User: An arginine stands out among the leucines and valines on the strands of this site. The target is a PSP1 C-terminal domain-containing protein from a Planctomycetaceae bacterium, possibly just one domain of it.

Target sequence: MAVDLLVRYGVIPEVGRFPCGAEMAANRGDRVVVQTERGPQLGVVLQSLRAASTGAADAGGSAESEEGARVLRLASADDLRQAETLRQEAQSGFSRWQRQFVDWNLQLELLDLEWTLDRGKLVVYVLGGRGPDTTRLALLAAASGQASIEVQPVSTEGLVPLERSGGGCGSGGCGCSH

Starting minibinder, 69 residues: MSLEEAIEEAKEYLKKMKEEGKLKPVYIDEEEDENSYYFVTIVVKVDGKPYIFRFEGLDPDNLDIKFLQ

Predicted starting complex, target first:
């Protein structure tokens, strides 16, 4: 009865598998709002999949992916208008952020900016791997009182996985891979 | 011009990924003979400017390309 959706989301896009409520009729090409670790994001359904086999371990649809990753709803007209507004706002800030990188003496190349649909997080996509300047960017932005940002490195082959918790860097436990 | 160069570089990079076995589907349905889906974002630089492309589809030898920026 329940299905998962394969969804393409983000302006430098990625694909994820999201649990979906049994009553939602979502087809390939439909726009949906998905909950990601960043917040709600607009996406496009690529495929409808059989739900992962979770019967014994899933007592209410709650799982690690359930804490963040799921389909929230079919995108409404308001969601689409909001996404377009946020895209324009992000784009209008591109030159300002490039200048900010220079003013902060960061060796980063800005690729794009993206607000989550709830305006809760600004994703700053930068070319290259994770490094000290990506960490400095996050710290400087926080210190200057800017909105919550997430720095997302992008390699030649796509998004570079983010380090899980920042606290893991300060202990031997940082050896866990994801 | 520069876009055309970037397109060709991205296609060549994709070809290299395939030859090296790095192009893997983001989804495989092993029980149903397939519904594999391929998706990769490739970034190339031409004359110091990055170009970003999306390749996706069901057939790894015939993926759709989209210029993103």
């Amino acid at each position: 009865m329940a299905v998962d959706l394969l969804v393409r989301y983000g302006v430098i896009p990625e694909v994820g598998r999201f649990p979906c409520g049994a009553e939602m009729a979502a087809n390939r090409g439909d726009r949906v709002v998905v909950q990601t670790e960043r917040g709600p994001q607009l996406g496009v359904v690529l495929q409808s999949l059989r739900a992962a086999s979770t019967g014994a371990a899933d007592a209410g649809g709650s799982a690690e992916s359930e804490e963040g990753a799921r389909v929230l709803r079919l995108a409404s007209a308001d969601d689409l208008r909001q996404a377009e507004t946020l895209r324009q706002e992000a784009q209008s800030g591109f030159s300002r952020w490039q200048r900010q990188f220079v003013d902060w003496n960061l060796q980063l190349e800005l690729l794009d900016l993206e607000w989550t649909l709830d305006r809760g997080k600004l994703v700053v996509y930068v070319l290259g791997g994770r490094g000290p300047d990506t960490t400095r960017l996050a710290l400087l932005a926080a210190a200057s009182g800017q909105a919550s940002i997430e720095v997302q490195p992008v390699s030649t082959e796509g998004l570079v996985p983010l380090e899980r918790s920042g606290g893991g860097c300060g202990s031997g436990g940082c050896g866990c891979s994801h | 011009m520069s876009l055309e160069e970037a397109i060709e570089e991205a296609k060549e990079y994709l070809k290299k990924m395939k030859e090296e076995g790095k192009l893997k589907p983001v989804y495989i349905d092993e029980e149903e003979d397939e519904n594999s889906y391929y998706f990769v974002t490739i970034v190339v630089k031409v004359d110091g400017k990055p170009y970003i492309f999306r390749f996706e589809g069901l057939d790894p030898d015939n993926l759709d390309i989209k210029f993103l920026q």

How does the binder meet that arginine?

Model: All structures and binding effects here are computed, not measured. The target's Arg8 forms a salt bridge with binder Glu56 and lies against binder Phe39 and Arg54. Nearby, the binder's first strand makes backbone hydrogen bonds to target Thr156 and Gly158.

User: Do these binder mutations favour or disfavour binding: proline in place of Met17, glutamate in place of Ile52, lysine in place of Arg54 and lysine in place of Leu68?

Model: They strongly disfavour predicted binding, leaving no reliable pose. Ile52 ordinarily rests on target Ile12 and Leu111, and Arg54 and Leu68 on target Pro13. Charge in place of hydrophobic packing could hurt, as could proline in a helix, but the step separates none of these.

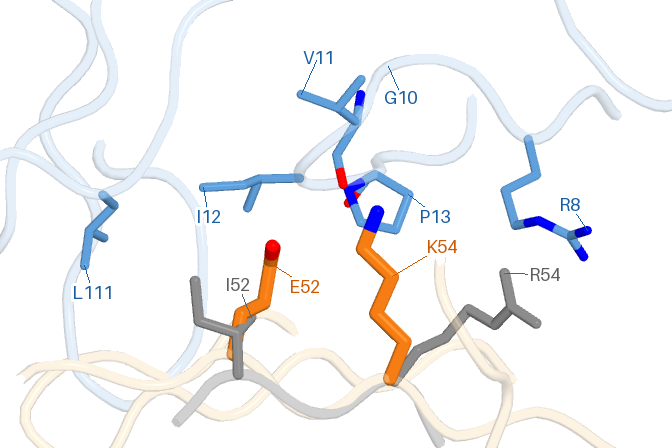
Glutamate at 52 and lysine at 54, overlaid on the earlier pose near target Arg8, Ile12, Pro13 and Leu111, with old side chains gray, new ones orange and target residues blue. Dashes in these pictures mark polar contacts in a single prediction; some don't hold up in repeat predictions, and the text doesn't count them.

User: Any binding penalty from lysine in place of Val43?

Model: Yes, a large predicted penalty, with no dependable pose. Val43 pairs its backbone with target Thr156. Lysine has the same backbone, so its long, charged side chain probably fits poorly here.

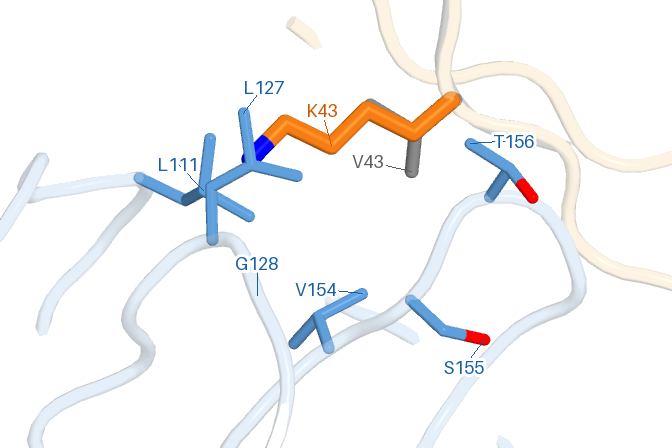
Lysine at 43, overlaid on the earlier pose near target Leu127 and Thr156.

User: Weaker or stronger: the binder with serine in place of Tyr27, leucine in place of Glu32, phenylalanine in place of Tyr37 and aspartate in place of Glu56?

Model: Much weaker, in the prediction. Position 27 lets go of target Leu6 and Leu49, position 37 loses target Gln47, and the shorter aspartate gives up the salt bridge to target Arg8. Position 32 has no lasting contact either way. Several losses could share the blame.

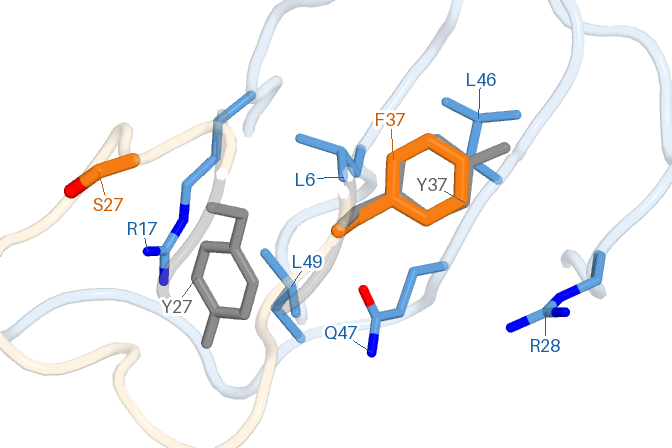
Phenylalanine at 37 and serine at 27, with target Leu6, Leu46, Gln47 and Leu49.

User: Could aspartate in place of Glu31 and histidine in place of Ser36 give a tighter hold?

Model: No, the modelled hold stays similar. Asp31 turns a glancing contact with target Arg50 into a salt bridge, position 36 stays off the target, and binder Asn35 loses its hydrogen bond to target Gln47. The starting sequence remains the working design.

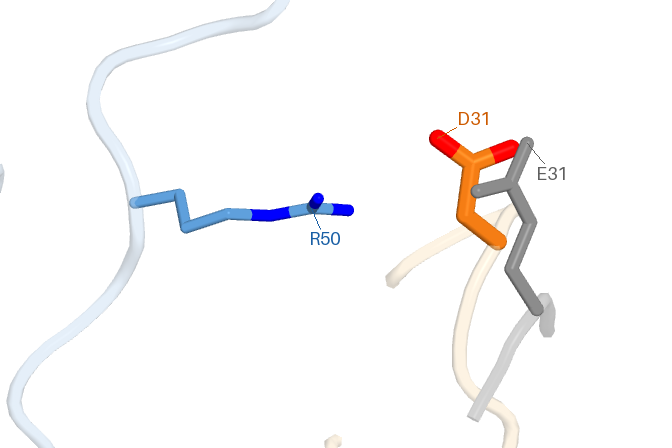
Aspartate at 31, with target Arg50.

User: Are leucine in place of Val40 and lysine in place of Glu56 likely to be harmful?

Model: Yes, likely very harmful: no credible pose is predicted. Val40 only grazes target Glu157, whereas Glu56 pairs with target Arg8. Putting a positive charge there is a plausible cause, though the leucine may contribute.

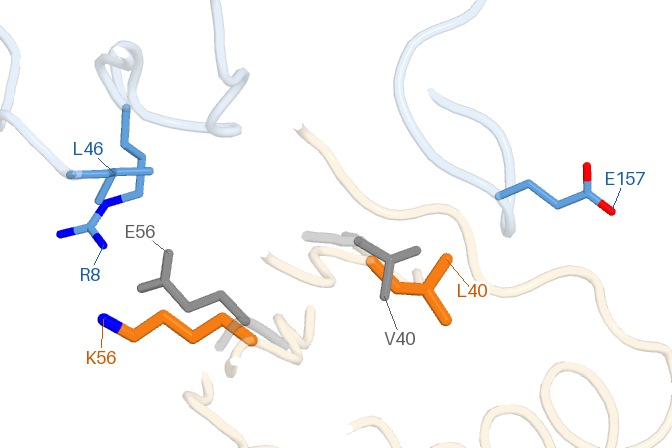
Lysine at 56 and leucine at 40, with target Arg8, Leu46 and Glu157.

User: Do arginine in place of Asn35 and histidine in place of Phe39 make the binder stickier?

Model: Yes, predicted stickier, and both enter the working design. Histidine gives up packing on target Glu14 but still covers target Arg8, Pro13 and Val15, and its polar ring can do what phenylalanine cannot: it hydrogen-bonds to the Pro13 backbone. That may explain the gain, though it arrives with Arg35, which only brushes target Gln47 where asparagine made a backbone hydrogen bond.

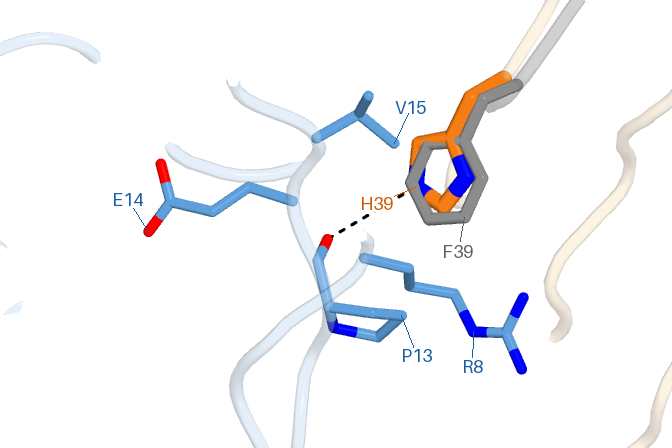
Histidine at 39, with target Arg8, Pro13, Glu14 and Val15.

User: Does tyrosine in place of Leu58 favour or disfavour binding?

Model: Neither, by prediction. Leucine hardly reaches target Gln47, while tyrosine hydrogen-bonds to it, as does binder Glu34 now. Such bonds may merely replace bonds to water. Leucine stays.

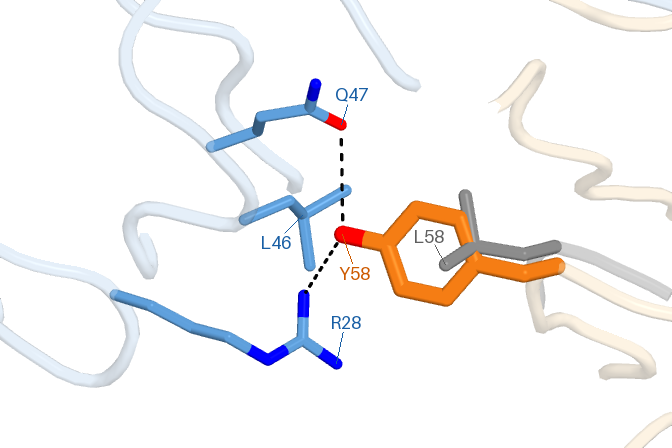
Tyrosine at 58, with target Arg28, Leu46 and Gln47.

User: Any penalty from alanine in place of Glu56 and phenylalanine in place of Leu58?

Model: Yes, a large computed one. Phe58 gains packing on target Arg28 and Gln47, but Ala56 abandons target Arg8, and binder His39 loses its hydrogen bond. Since a similar ring is tolerated at 58, the missing glutamate is the likelier cause.

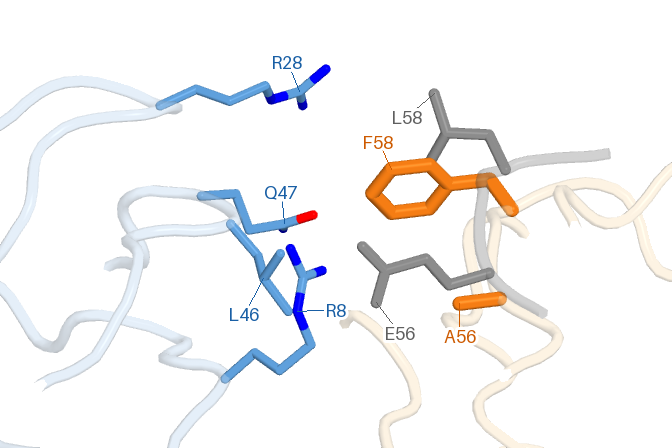
Phenylalanine at 58 and alanine at 56, with target Arg8, Arg28, Leu46 and Gln47.

User: Weaker or stronger with isoleucine in place of Lys45?

Model: Much weaker, as modelled. Isoleucine still touches target Leu127 but cannot keep the salt bridge to target Glu109. Farther away, binder Tyr27 and His39 lose contacts too, suggesting that this charge pair helps seat the whole binder.

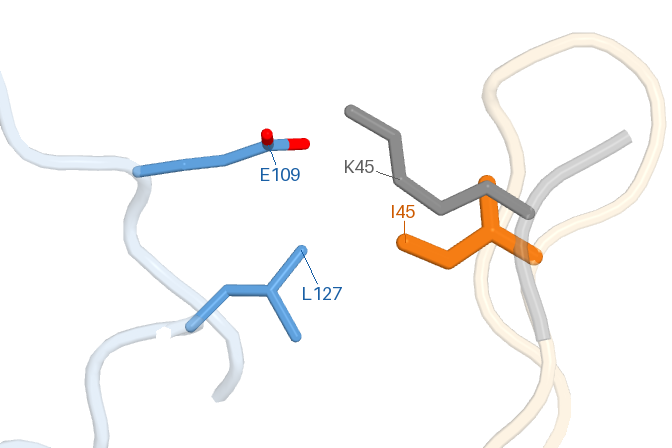
Isoleucine at 45, with target Glu109 and Leu127.

User: Could isoleucine in place of Arg35 and alanine in place of Arg54 tighten the hold?

Model: No, the predicted hold is looser. Position 35 loses its faint contact with target Gln47. Alanine removes a like charge beside target Arg8, but also most of the packing on Arg8 and Pro13, which may be worth more.

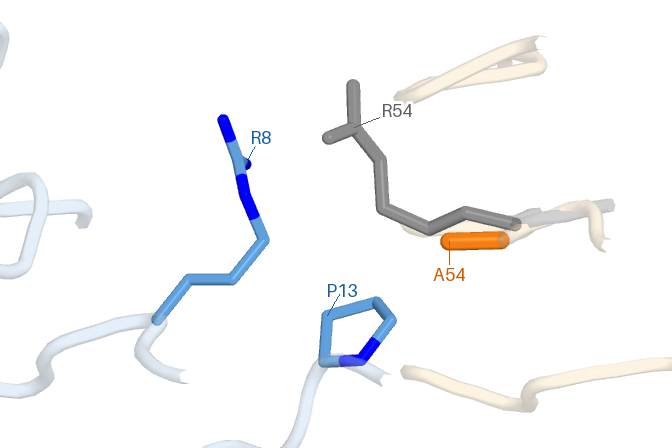
Alanine at 54, with target Arg8 and Pro13.

User: Is arginine in place of Lys22 likely to be harmful?

Model: No, it is predicted to be beneficial, and joins the working design. Lys22 pairs with target Glu157 at the start but has no stable contact by this step. Arginine restores the salt bridge, perhaps through its longer reach and broader charged group. Binder Val43 also settles against target Leu127.

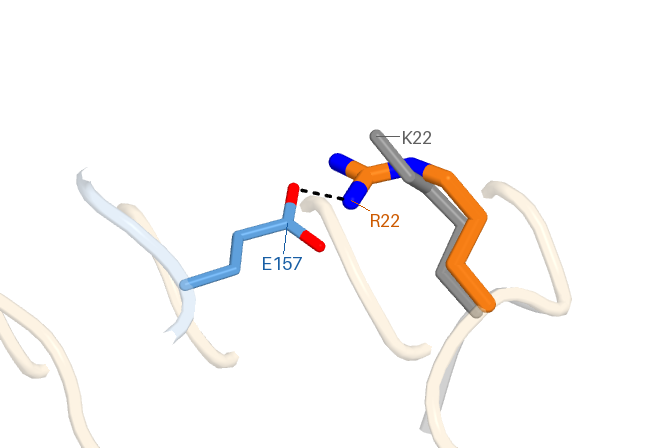
Arginine at 22, with target Glu157.

User: Does tyrosine in place of Val26 make the binder stickier?

Model: No, it is expected to be far less sticky. Tyrosine keeps valine's contact with target Val15, adds a hydrogen bond to its backbone and reaches target Leu6, which binder Tyr27 loses. Crowding is possible, but the contacts do not explain so large a drop.

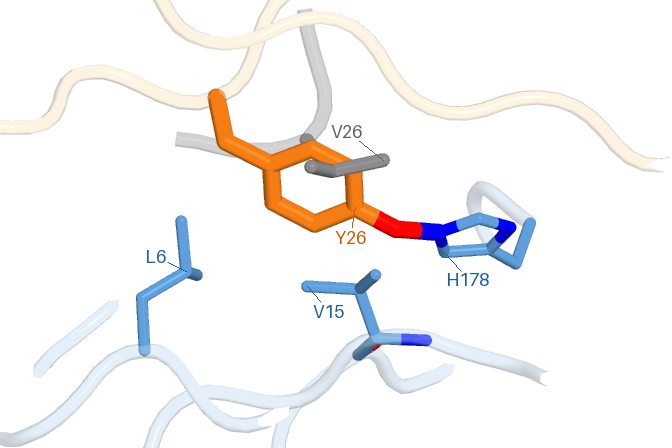
Tyrosine at 26, with the old binder overlaid on the new pose near target Leu6 and Val15.

User: Comment on binding with leucine in place of Met17, valine in place of Tyr27, alanine in place of Val40 and leucine in place of Ile52.

Model: Together they strongly disfavour predicted binding. Val27 trades packing on target Leu6 and Leu49 for a backbone hydrogen bond to target Arg17. Leu52 keeps target Ile12 but loses Leu111. Binder Leu17 still meets target Glu157, while Ala40 does not. Thinner hydrophobic packing is a reasonable suspect, with no single culprit.

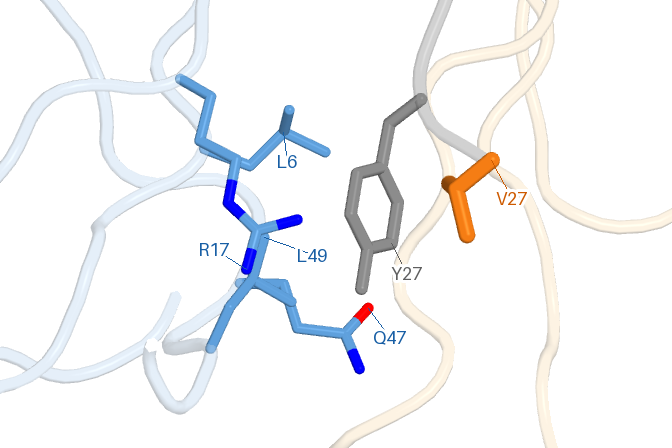
Valine at 27, with target Leu6, Arg17, Gln47 and Leu49.

User: Any penalty from glutamine in place of Arg22 and arginine in place of Val43?

Model: Yes, a large one is predicted, without a trustworthy pose. Glutamine cannot form the salt bridge to target Glu157, and arginine brings bulk and charge where valine meets target Leu127. The latter echoes lysine at 43, though both mutations may matter.

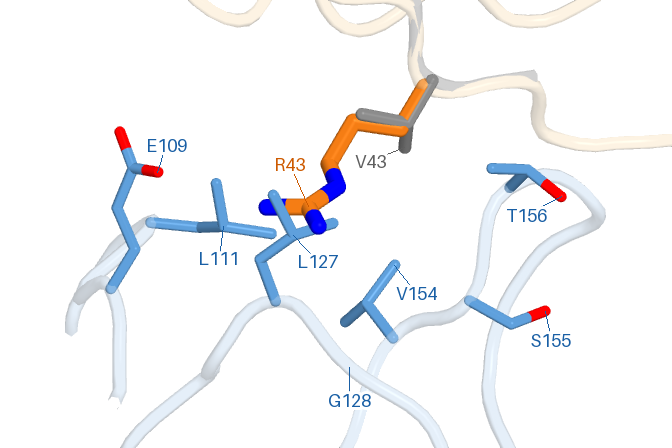
Arginine at 43, overlaid on the earlier pose near target Leu111, Leu127 and Thr156.

User: Weaker or stronger with aspartate in place of Glu32, valine in place of Thr41, arginine in place of Lys45 and histidine in place of Leu58?

Model: Stronger, by prediction, and the working design takes all four. Val41 keeps threonine's backbone pairing with target Gly158 and adds packing on target Pro13, which suits a nonpolar side chain. Arg45 leaves target Leu127 but preserves the Glu109 salt bridge. His58 skims target Arg28 and Gln47, and Asp32 stays clear. Valine is an appealing explanation, but is not tested alone.

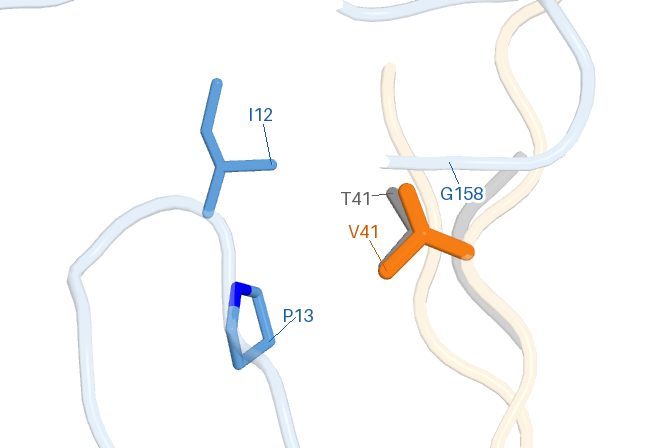
Valine at 41, with target Ile12, Pro13 and Gly158.

User: Could valine in place of Arg35 and tyrosine in place of His39 give a tighter hold?

Model: No, the computed hold is far looser. Arg35 by now hydrogen-bonds with target Gln47 and Ser48, and valine loses both bonds. Tyr39 keeps histidine's contacts and adds target Glu14, yet binder Val26 loses target Val15, and binder Val41 and Arg54 lose target Pro13. The larger ring may displace its neighbours.

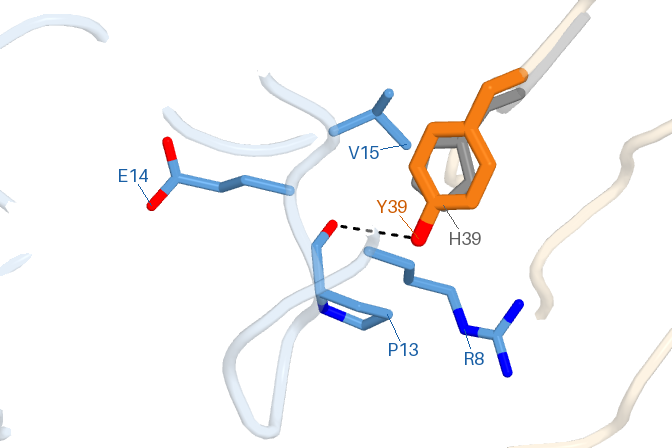
Tyrosine at 39, with target Arg8, Pro13, Glu14 and Val15.

User: Which design comes out best, and what does this target want?

Model: The best carries Arg22, Asp32, Arg35, His39, Val41, Arg45 and His58. It is predicted to bind far better than the start, with a confidently modelled interface.

Final sequence: MSLEEAIEEAKEYLKKMKEEGRLKPVYIDEEDDERSYYHVVIVVRVDGKPYIFRFEGHDPDNLDIKFLQ

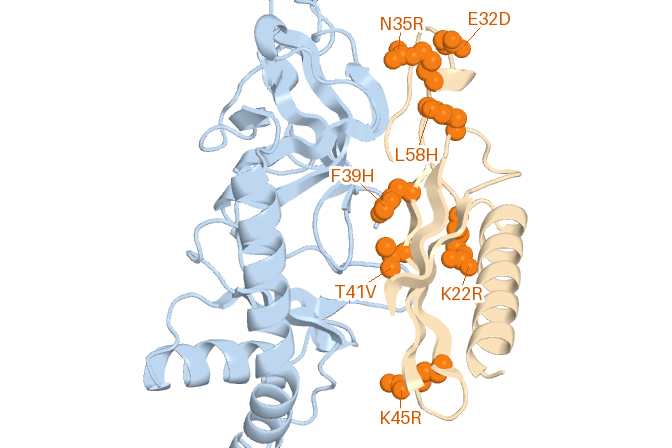
The final complex, with the target pale blue, the binder pale orange and side chains that differ from the start as orange spheres.

The predictions favour a binder strand paired with target Gly158 and Thr156 through compact valines at 41 and 43. Around it they favour complementary charges: arginine at 22 for target Glu157, lysine or arginine at 45 for target Glu109, and glutamate at 56 for target Arg8.

On evidence from grouped mutations, they also favour histidine at 39 and arginine at 54 over target Pro13, arginine at 35 by target Gln47, tyrosine at 27 on target Leu6 and Leu49, and isoleucine at 52 on target Leu111. They disfavour long positive side chains at 43, tyrosine at 26, and giving up those charge pairs for extra contacts elsewhere.